# An antibody against an arginine-bearing loop of an excisionase family protein

One arginine stood out in this binding site. It sat in a loop of the target, an excisionase family DNA binding protein from Deinococcus yavapaiensis KR-236, and touched both the heavy chain (HC) and light chain (LC) of the starting antibody Fv. All structures and binding outcomes here were computed, not measured.

Target: MSDGVPNVLSLSVTADVLGVSYETLRGQADRGHVACVQFTPRGKRWVRREEVERLARMLHVIPDFSHAL

Starting Fv, numbered sequentially along each chain: VH: QVQLQQWGAGLLKPSETLSLTCAVYGGSFSGYYWSWIRQPPGKGLEWIGEIDHSGRTSYNPSLKSRVTISVDTSKNQFSLKLSSVTAADTAVYYCARLDHSDYDFYSDNWGQGTLVTVSS VL: DVVMTQSPLSLPVTPGEPASISCRSSQSLLDSFGINYLDWYLQKPGQSPQLLIYLASNRASGVPDRFSGSGSGTDFTLKISRVEAEDVGVYYCMQRLSTTITFGQGTKVEIK

Predicted complex (target, then binder):
Amino acid sequence: MSDGVPNVLSLSVTADVLGVSYETLRGQADRGHVACVQFTPRGKRWVRREEVERLARMLHVIPDFSHAL
Amino acid sequence: QVQLQQWGAGLLKPSETLSLTCAVYGGSFSGYYWSWIRQPPGKGLEWIGEIDHSGRTSYNPSLKSRVTISVDTSKNQFSLKLSSVTAADTAVYYCARLDHSDYDFYSDNWGQGTLVTVSS
Amino acid sequence: DVVMTQSPLSLPVTPGEPASISCRSSQSLLDSFGINYLDWYLQKPGQSPQLLIYLASNRASGVPDRFSGSGSGTDFTLKISRVEAEDVGVYYCMQRLSTTITFGQGTKVEIK
């Protein structure tokens, strides 16, 4: 966490980090396959960095966190 | 294109239970907020409540004691029950699918509306 | 409950001229990430409400650029830069920050 990457990323930024489309990631989140955090009712869904790294391992991709800076 | 179609009885007597169903066509059911909104003739919009994909409900406090919203995911449908109706419950009832605020764009979808009249 | 107050409640307009509608909330709609949970809807005669503006300032898909939204916190404005005959109807602001969604009273826009 000392590399300037935020602890939580939006779904849009997460998709960029993982090299997938927003629609693909959104669909997985809707089906409960992406652990998300909301800070308000109906609010924006955020993905913790640990979950982004888990998804990267599942997809066999190297995450490009430069998209989060 | 996503379409919401709604149906149910349009004429009720006082003390009866209002029951409406909304079906979703051409789009995803999971990952949205499923809402009921009503509008008395000539008046403004009033939110009744919602249910999410996990079955968690939230209701307008003024109606909460009389409202049940439920979902049937196998049919892509959700429903409204409002018990003990009076003439004050006469309104056009809308179902709606509300999105999350995850991205720079947001959309919603509304049913065609169902007029429910409670006789006096 | 978050009370939403619109003004004016009736707005007669001449086609081609600008129009402005105000919405004030009893509580701030701004979250800690700078997002305002305030939407604008238009209900044309005989139709369901349709989304115009979401999160204070973003036009919904297919909404003409003559519609714009602005404001933050408790004070919000919808502007129509050049009113057209198809813009008649009732405009509502809506907040979705709290667990209870609430609407403004509506502003009826009609051609004079």
């Amino acid at each position: 966490m000392s590399d300037g990457v935020p602890n939580v990323l939006s779904l849009s930024v997460t998709a960029d980090v993982l090299g997938v489309s927003y629609e693909t990631l959104r669909g997985q989140a809707d089906r409960g396959h992406v652990a998300c955090v909301q800070f308000t009712p109906r609010g924006k869904r955020w993905v913790r960095r640990e979950e982004v790294e888990r998804l990267a391992r599942m997809l066999h991709v190297i995450p490009d966190f430069s998209h989060a800076l | 294109q996503v379409q919401l179609q709604q149906w149910g009885a349009g004429l009720l007597k006082p003390s009866e239970t209002l029951s409406l169903t909304c079906a979703v066509y051409g789009g995803s059911f999971s990952g949205y907020y499923w809402s009921w909104i009503r509008q008395p003739p000539g008046k403004g919009l009033e939110w009744i409540g919602e249910i999410d994909h996990s079955g968690r409900t939230s209701y307008n406090p003024s109606l909460k004691s009389r409202v049940t919203i439920s979902v049937d995911t196998s049919k892509n449908q959700f429903s409204l029950k409002l018990s003990s109706v009076t003439a004050a419950d006469t309104a056009v009832y809308y179902c709606a699918r509300l999105d999350h605020s995850d991205y720079d764009f947001y959309s919603d979808n509304w049913g065609q509306g169902t007029l429910v009249t409670v006789s006096s | 409950d978050v009370v939403m107050t619109q003004s004016p409640l009736s707005l007669p307009v001449t086609p081609g001229e600008p129009a402005s509608i105000s919405c004030r909330s009893s509580q701030s709609l701004l979250d800690s990430f700078g997002i305002n949970y305030l939407d604008w809807y238009l209900q044309k005669p005989g139709q369901s409400p349709q989304l115009l503006i979401y999160l204070a300032s973003n036009r919904a898909s297919g909404v003409p650029d003559r519609f714009s939204g602005s404001g933050s916190g408790t004070d919000f404005t919808l502007k129509i830069s050049r009113v057209e005959a198809e813009d008649v109807g009732v405009y509502y602001c809506m907040q979705r920050l709290s667990t209870t969604i609430t609407f403004g009273q509506g502003t009826k826009v009609e051609i004079k």

That arginine, Arg42, formed a salt bridge with HC Glu50 and lay against HC Tyr33 and LC Ile101. Nearby, HC Asp99 and Asp102 paired with target Arg26 and Arg45, respectively. Each step was compared with the parent sequence, the best design up to that point.

## Around target Arg42

The first step, LC S98A, left predicted binding essentially unchanged. This CDR-L3 residue hydrogen-bonded to target Arg42 through its backbone, which alanine did too. HC Gly31 lost its bond to target Arg26 and LC Thr99 its contact with Pro41, at little apparent cost. Serine stayed.

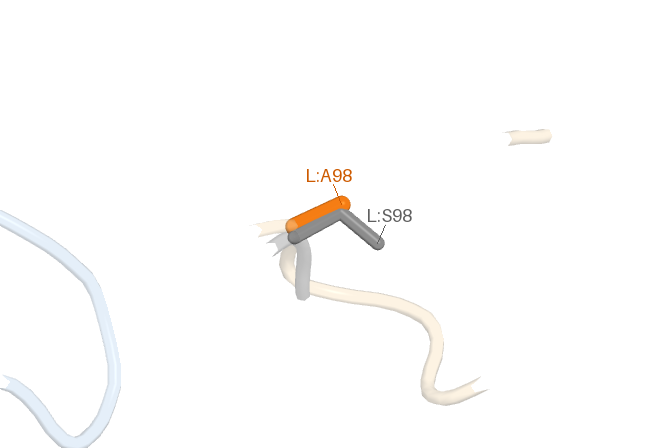
LC S98A, with no target residue near enough to draw; close-ups show old side chains in gray, new ones in orange and target residues in blue. Throughout, dashed lines are the polar contacts of just the one model drawn; the text counts only contacts that most of the models share.

HC S30N+Y32F with LC Y37V was computed to be strongly unfavorable. The original CDR-H1 residues only grazed the target, while LC Tyr37 rested on target Gly43. Valine may have been too short to reach, but no reliable pose emerged and the three changes could not be separated.

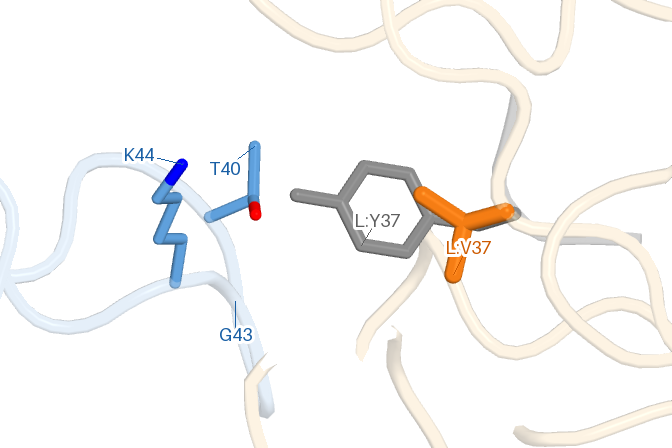
LC Y37V, overlaid on the parent pose, with target Thr40, Gly43 and Lys44.

Predicted binding fell sharply with HC S30N+Y33I and LC S98G. HC Tyr33 had hydrogen-bonded to target Gln38 and packed against Arg42. Isoleucine lacks both hydroxyl and ring, making it a plausible culprit, though glycine could also have loosened CDR-L3. The complex could not be placed with confidence.

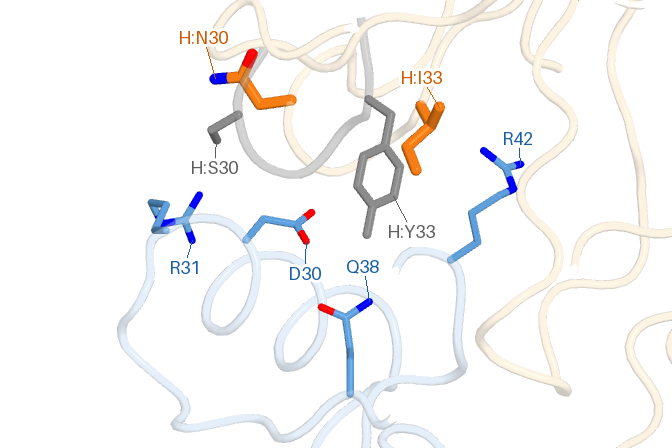
HC Y33I and S30N with target Asp30, Arg31, Gln38 and Arg42.

HC Y33E+H53N+H100W was predicted to weaken binding greatly, and its pose was uncertain. HC His53 had merely brushed target Asp30, and HC His100 had lain against Arg45. Glutamate might seem a good neighbor for target Arg42, but here it came with the loss of the Tyr33 ring and a bulky tryptophan in CDR-H3.

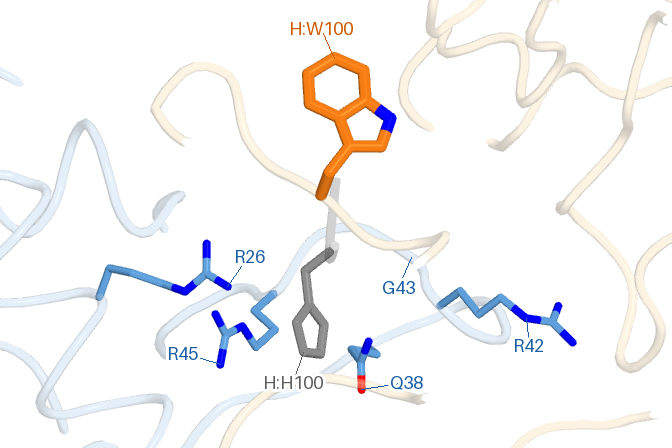
HC H100W, overlaid on the parent pose, with target Arg26, Gln38, Arg42, Gly43 and Arg45.

Combining HC H100Y+S101D with LC R96H reduced predicted binding. Besides replacing the histidine against target Arg45, this altered two residues at the fringe of the Arg42 loop. Without a dependable pose, the cause remained unclear.

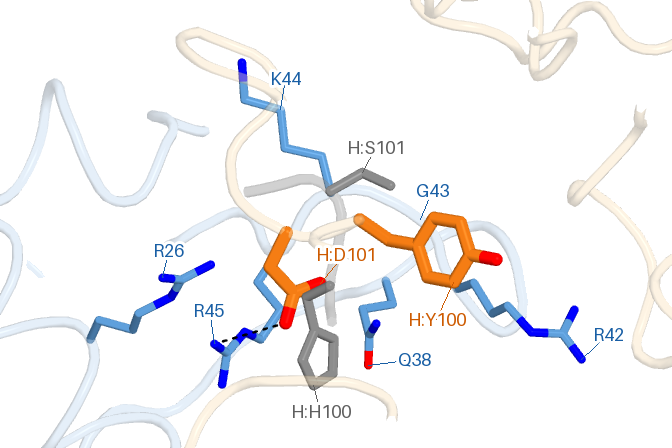
HC S101D and H100Y with target Arg26, Gln38, Arg42, Gly43, Lys44 and Arg45.

LC I101T alone was computed to be highly unfavorable. Isoleucine had packed against target Arg42, and the smaller, more polar threonine gave no trustworthy pose. Arginine has a hydrocarbon stem as well as a charge, and this one appeared to need nonpolar support. None of these variants displaced the starting design.

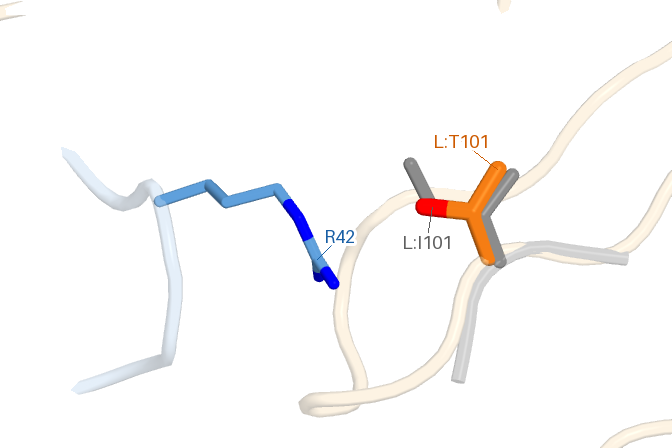
LC I101T, overlaid on the parent pose, with target Arg42.

## CDR-H3 and the light-chain rim

With LC F33V, predicted binding was about the same. Valine touched target Phe39 and Trp46 just as phenylalanine had, suggesting that this aromatic patch did not require an aromatic partner. The parent sequence was retained.

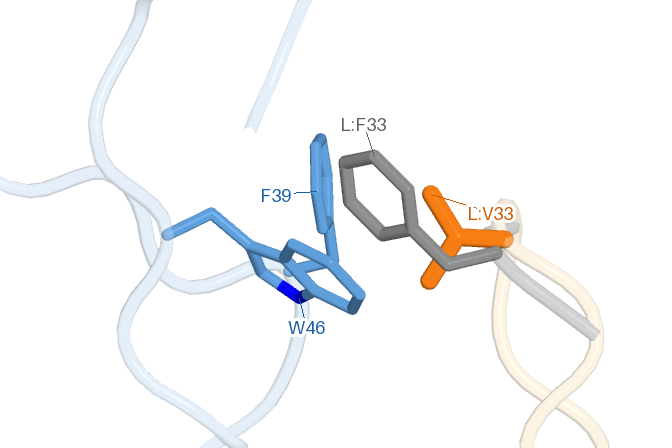
LC F33V, with the old binder overlaid on the new pose, beside target Phe39 and Trp46.

HC S30Y+H100Y with LC L97P was predicted to strengthen binding and became the parent sequence. HC Tyr100 kept histidine's contact with target Arg45 and also reached Gln38. LC Pro97 replaced leucine against target Thr40, perhaps stiffening CDR-L3, while HC Tyr30 only skimmed Asp30. LC Arg96 gained packing on target Arg42 as LC Thr99 left Pro41. No single change could be credited, but H100Y, earlier part of an unfavorable set, was evidently acceptable in this company.

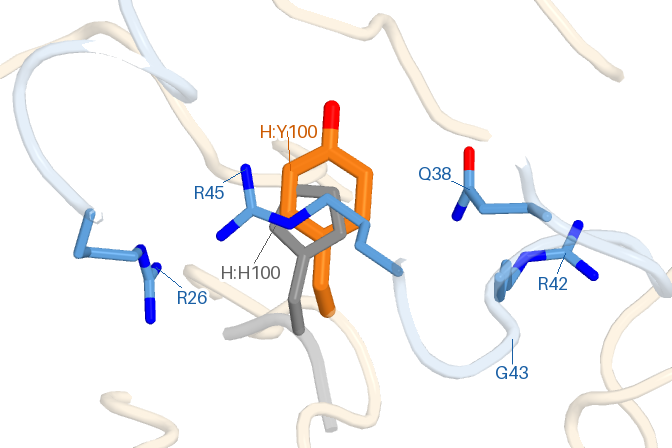
HC H100Y with target Arg26, Gln38, Arg42, Gly43 and Arg45.

HC S101R+F105I with LC Y37M lowered predicted binding and was dropped. In the parent, HC Ser101 hydrogen-bonded to the backbone of target Arg42, HC Phe105 lay on Tyr22, and LC Tyr37 bonded to the backbone of Lys44. Losing rings or adding positive charge beside this basic loop could have hurt, but the pose was too uncertain to tell.

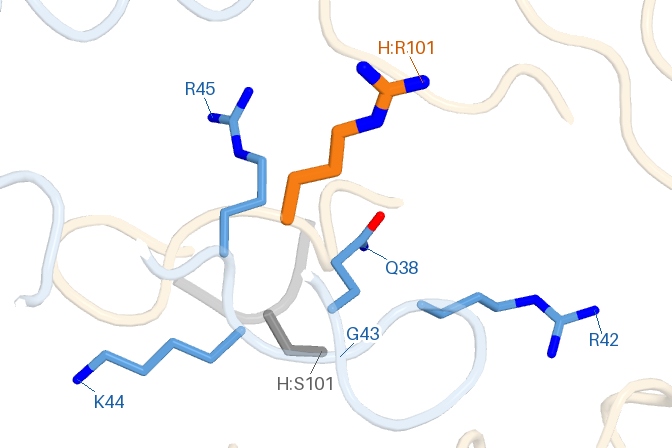
HC S101R, overlaid on the parent pose, with target Gln38, Arg42, Gly43, Lys44 and Arg45.

LC P97K brought a large drop in predicted binding, with no credible pose, so proline stayed. Both leucine and proline had packed on target Thr40, which suggested that lysine's charge was the problem, more than the loss of rigidity.

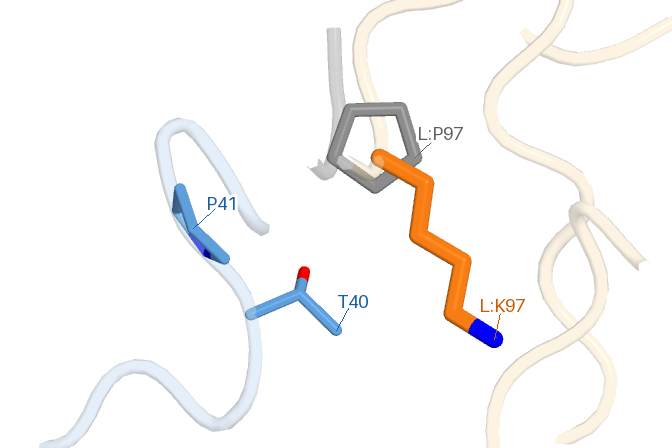
LC P97K with target Thr40 and Pro41.

Predicted binding improved with HC S101L, which was carried forward. Leucine gave up serine's hydrogen bond to target Arg42 and its packing on Gly43, and made only glancing contacts itself. Its neighbors shifted: HC Asp102 packed on target Leu11 and Tyr22, and HC Tyr103 traded Lys44 for Ser12, while HC Phe105 left Tyr22. The benefit may have come from reseating CDR-H3.

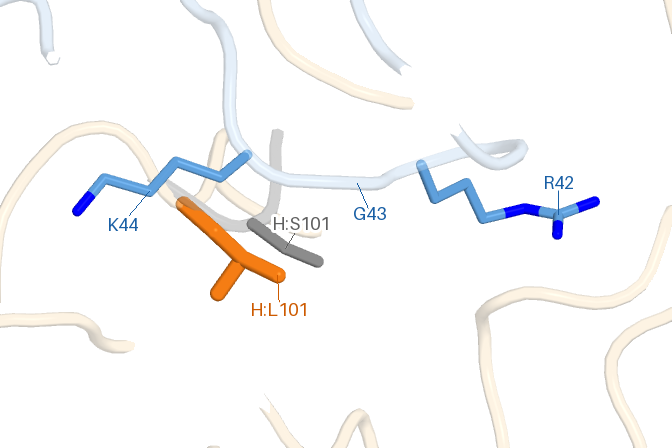
HC S101L with target Arg42, Gly43 and Lys44.

HC D108A was computed to be unfavorable and was set aside. Neither residue touched the target consistently, so contacts did not explain it. The aspartate may have supported the base of CDR-H3 or helped complement the site's positive charge.

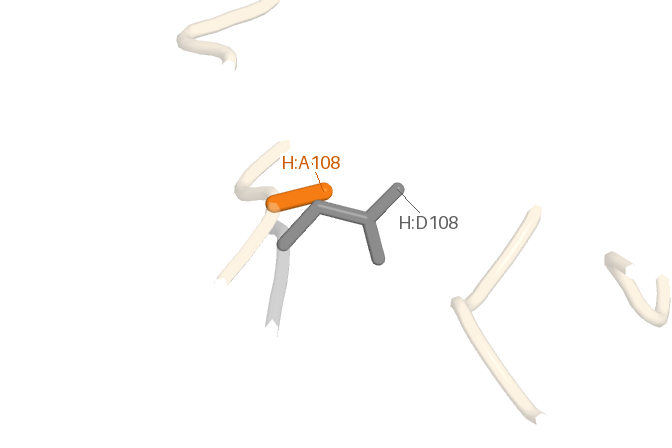
HC D108A, with no target residue near enough to draw.

## The target helices and the heavy-chain loops

HC Y32A+L98F+Y103D was computed to be favorable, giving a new parent sequence. HC Tyr103 had packed on target Ser12 and Tyr22; aspartate left Tyr22 but stayed against Ser12 and hydrogen-bonded to its backbone. HC Leu101 also gained a backbone-to-backbone bond with target Arg45. Neither HC Ala32 nor Phe98 made steady contact, though either could have reshaped the loops. The gain came despite HC Arg97 approaching the like-charged target Arg26, and despite lost packing of HC Glu50 on Arg42 and HC Asp102 on Arg45.

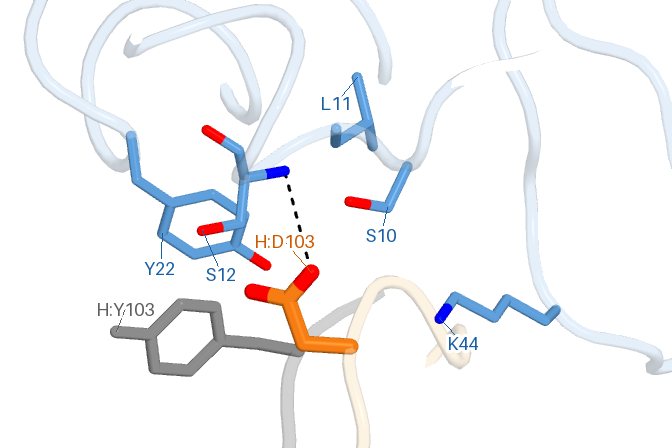
HC Y103D with target Ser10, Leu11, Ser12, Tyr22 and Lys44.

HC S28W with LC F33M+I101Y was predicted to weaken binding and was not kept. HC Trp28 found no steady partner, LC Met33 preserved the contacts with target Val8, Phe39 and Trp46, and LC Tyr101 still met Arg42. HC Asp103 gained a bond to target Ser10, but LC Arg96 stopped packing on Arg42, possibly because tyrosine crowded that space.

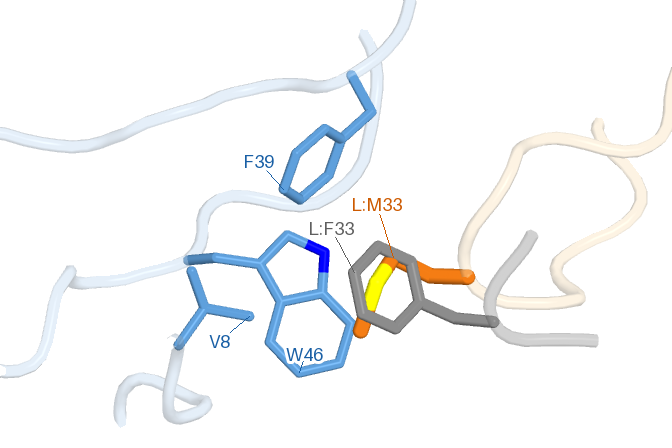
LC F33M with target Val8, Phe39 and Trp46.

HC Y30F made no appreciable difference to predicted binding, and tyrosine stayed. In this parent the ring lay on target Asp30 and Arg31, as did phenylalanine, so the hydroxyl seemed dispensable. Added packing of HC Glu50 on target Arg42 and HC Asp104 on Tyr22 brought no clear benefit.

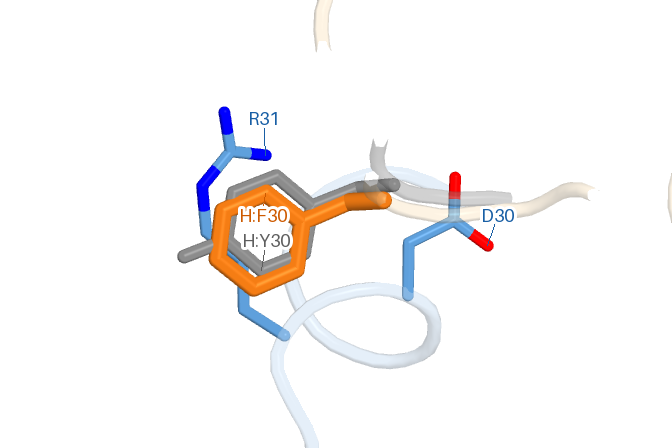
HC Y30F with target Asp30 and Arg31.

HC Y33K+D102S with LC F33T greatly reduced predicted binding and was discarded. HC Asp102 had formed salt bridges with target Arg26 and Arg45 and a hydrogen bond with Tyr22. These vanished, along with HC Tyr33's hold on target Gln38 and Arg42. The pose shifted, leaving HC Lys33 and Ser102 grazing target Val61 and Gln28, and LC Thr33 on Arg54. Removing an acid while adding a base probably suited this arginine-rich site poorly.

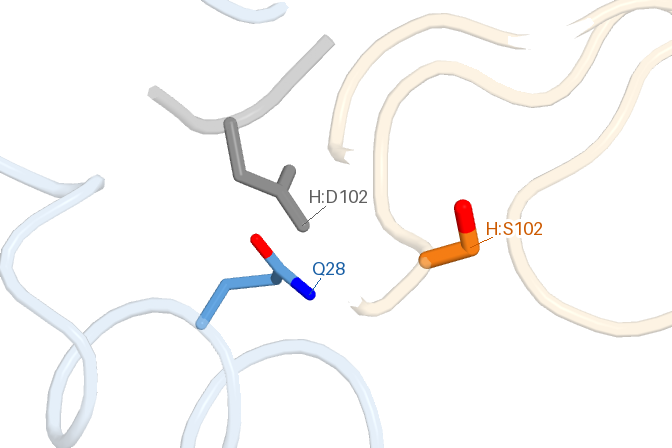
HC D102S, with the old binder overlaid on the new pose, beside target Gln28.

HC Y100R was predicted to weaken binding. Arginine packed on target Arg45 as tyrosine had, but brought a like charge close to it. That repulsion apparently outweighed new hydrogen bonds from its backbone to target Arg26 and from HC Asp103 to Ser10.

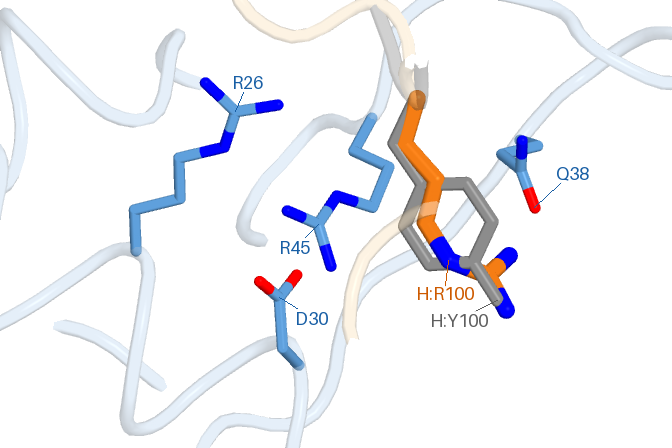
HC Y100R with target Arg26, Asp30, Gln38 and Arg45.

## The whole interface

The best design carried HC S30Y+Y32A+L98F+H100Y+S101L+Y103D and LC L97P. Its predicted binding was far better than at the start, and its interface was modelled with confidence.

Final Fv: VH: QVQLQQWGAGLLKPSETLSLTCAVYGGSFYGAYWSWIRQPPGKGLEWIGEIDHSGRTSYNPSLKSRVTISVDTSKNQFSLKLSSVTAADTAVYYCARFDYLDDDFYSDNWGQGTLVTVSS VL: DVVMTQSPLSLPVTPGEPASISCRSSQSLLDSFGINYLDWYLQKPGQSPQLLIYLASNRASGVPDRFSGSGSGTDFTLKISRVEAEDVGVYYCMQRPSTTITFGQGTKVEIK

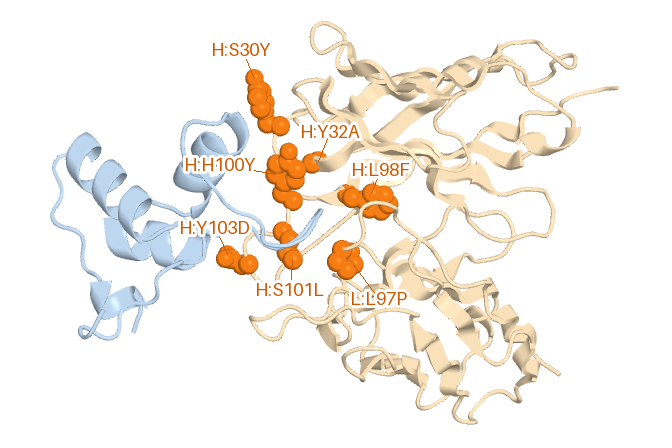
The final complex, with the target in pale blue, the binder in pale orange and side chains that differ from the start as orange spheres.

The predictions favored meeting the target's arginines with acids and uncharged packing surfaces. Target Arg42 was held by HC Glu50, HC Tyr33, nonpolar LC Ile101 and the CDR-L3 backbone. HC Asp99 and Asp102 supplied the charges for target Arg26 and Arg45, with HC Tyr100 lying against the latter. Leucine at HC 101 was favorable on its own, while Asp103 in the HC and Pro97 in the LC arrived in favorable combinations. HC Asp108 was worth keeping despite lacking steady contact. LC 33 accepted valine, LC 98 alanine and HC 30 either tyrosine or phenylalanine.

The predictions argued against new positive charge at HC 100 or LC 97, and against a small polar residue at LC 101. Every variant that replaced HC Tyr33, HC Asp102 or LC Tyr37 also fared worse, although those changes were never tested alone.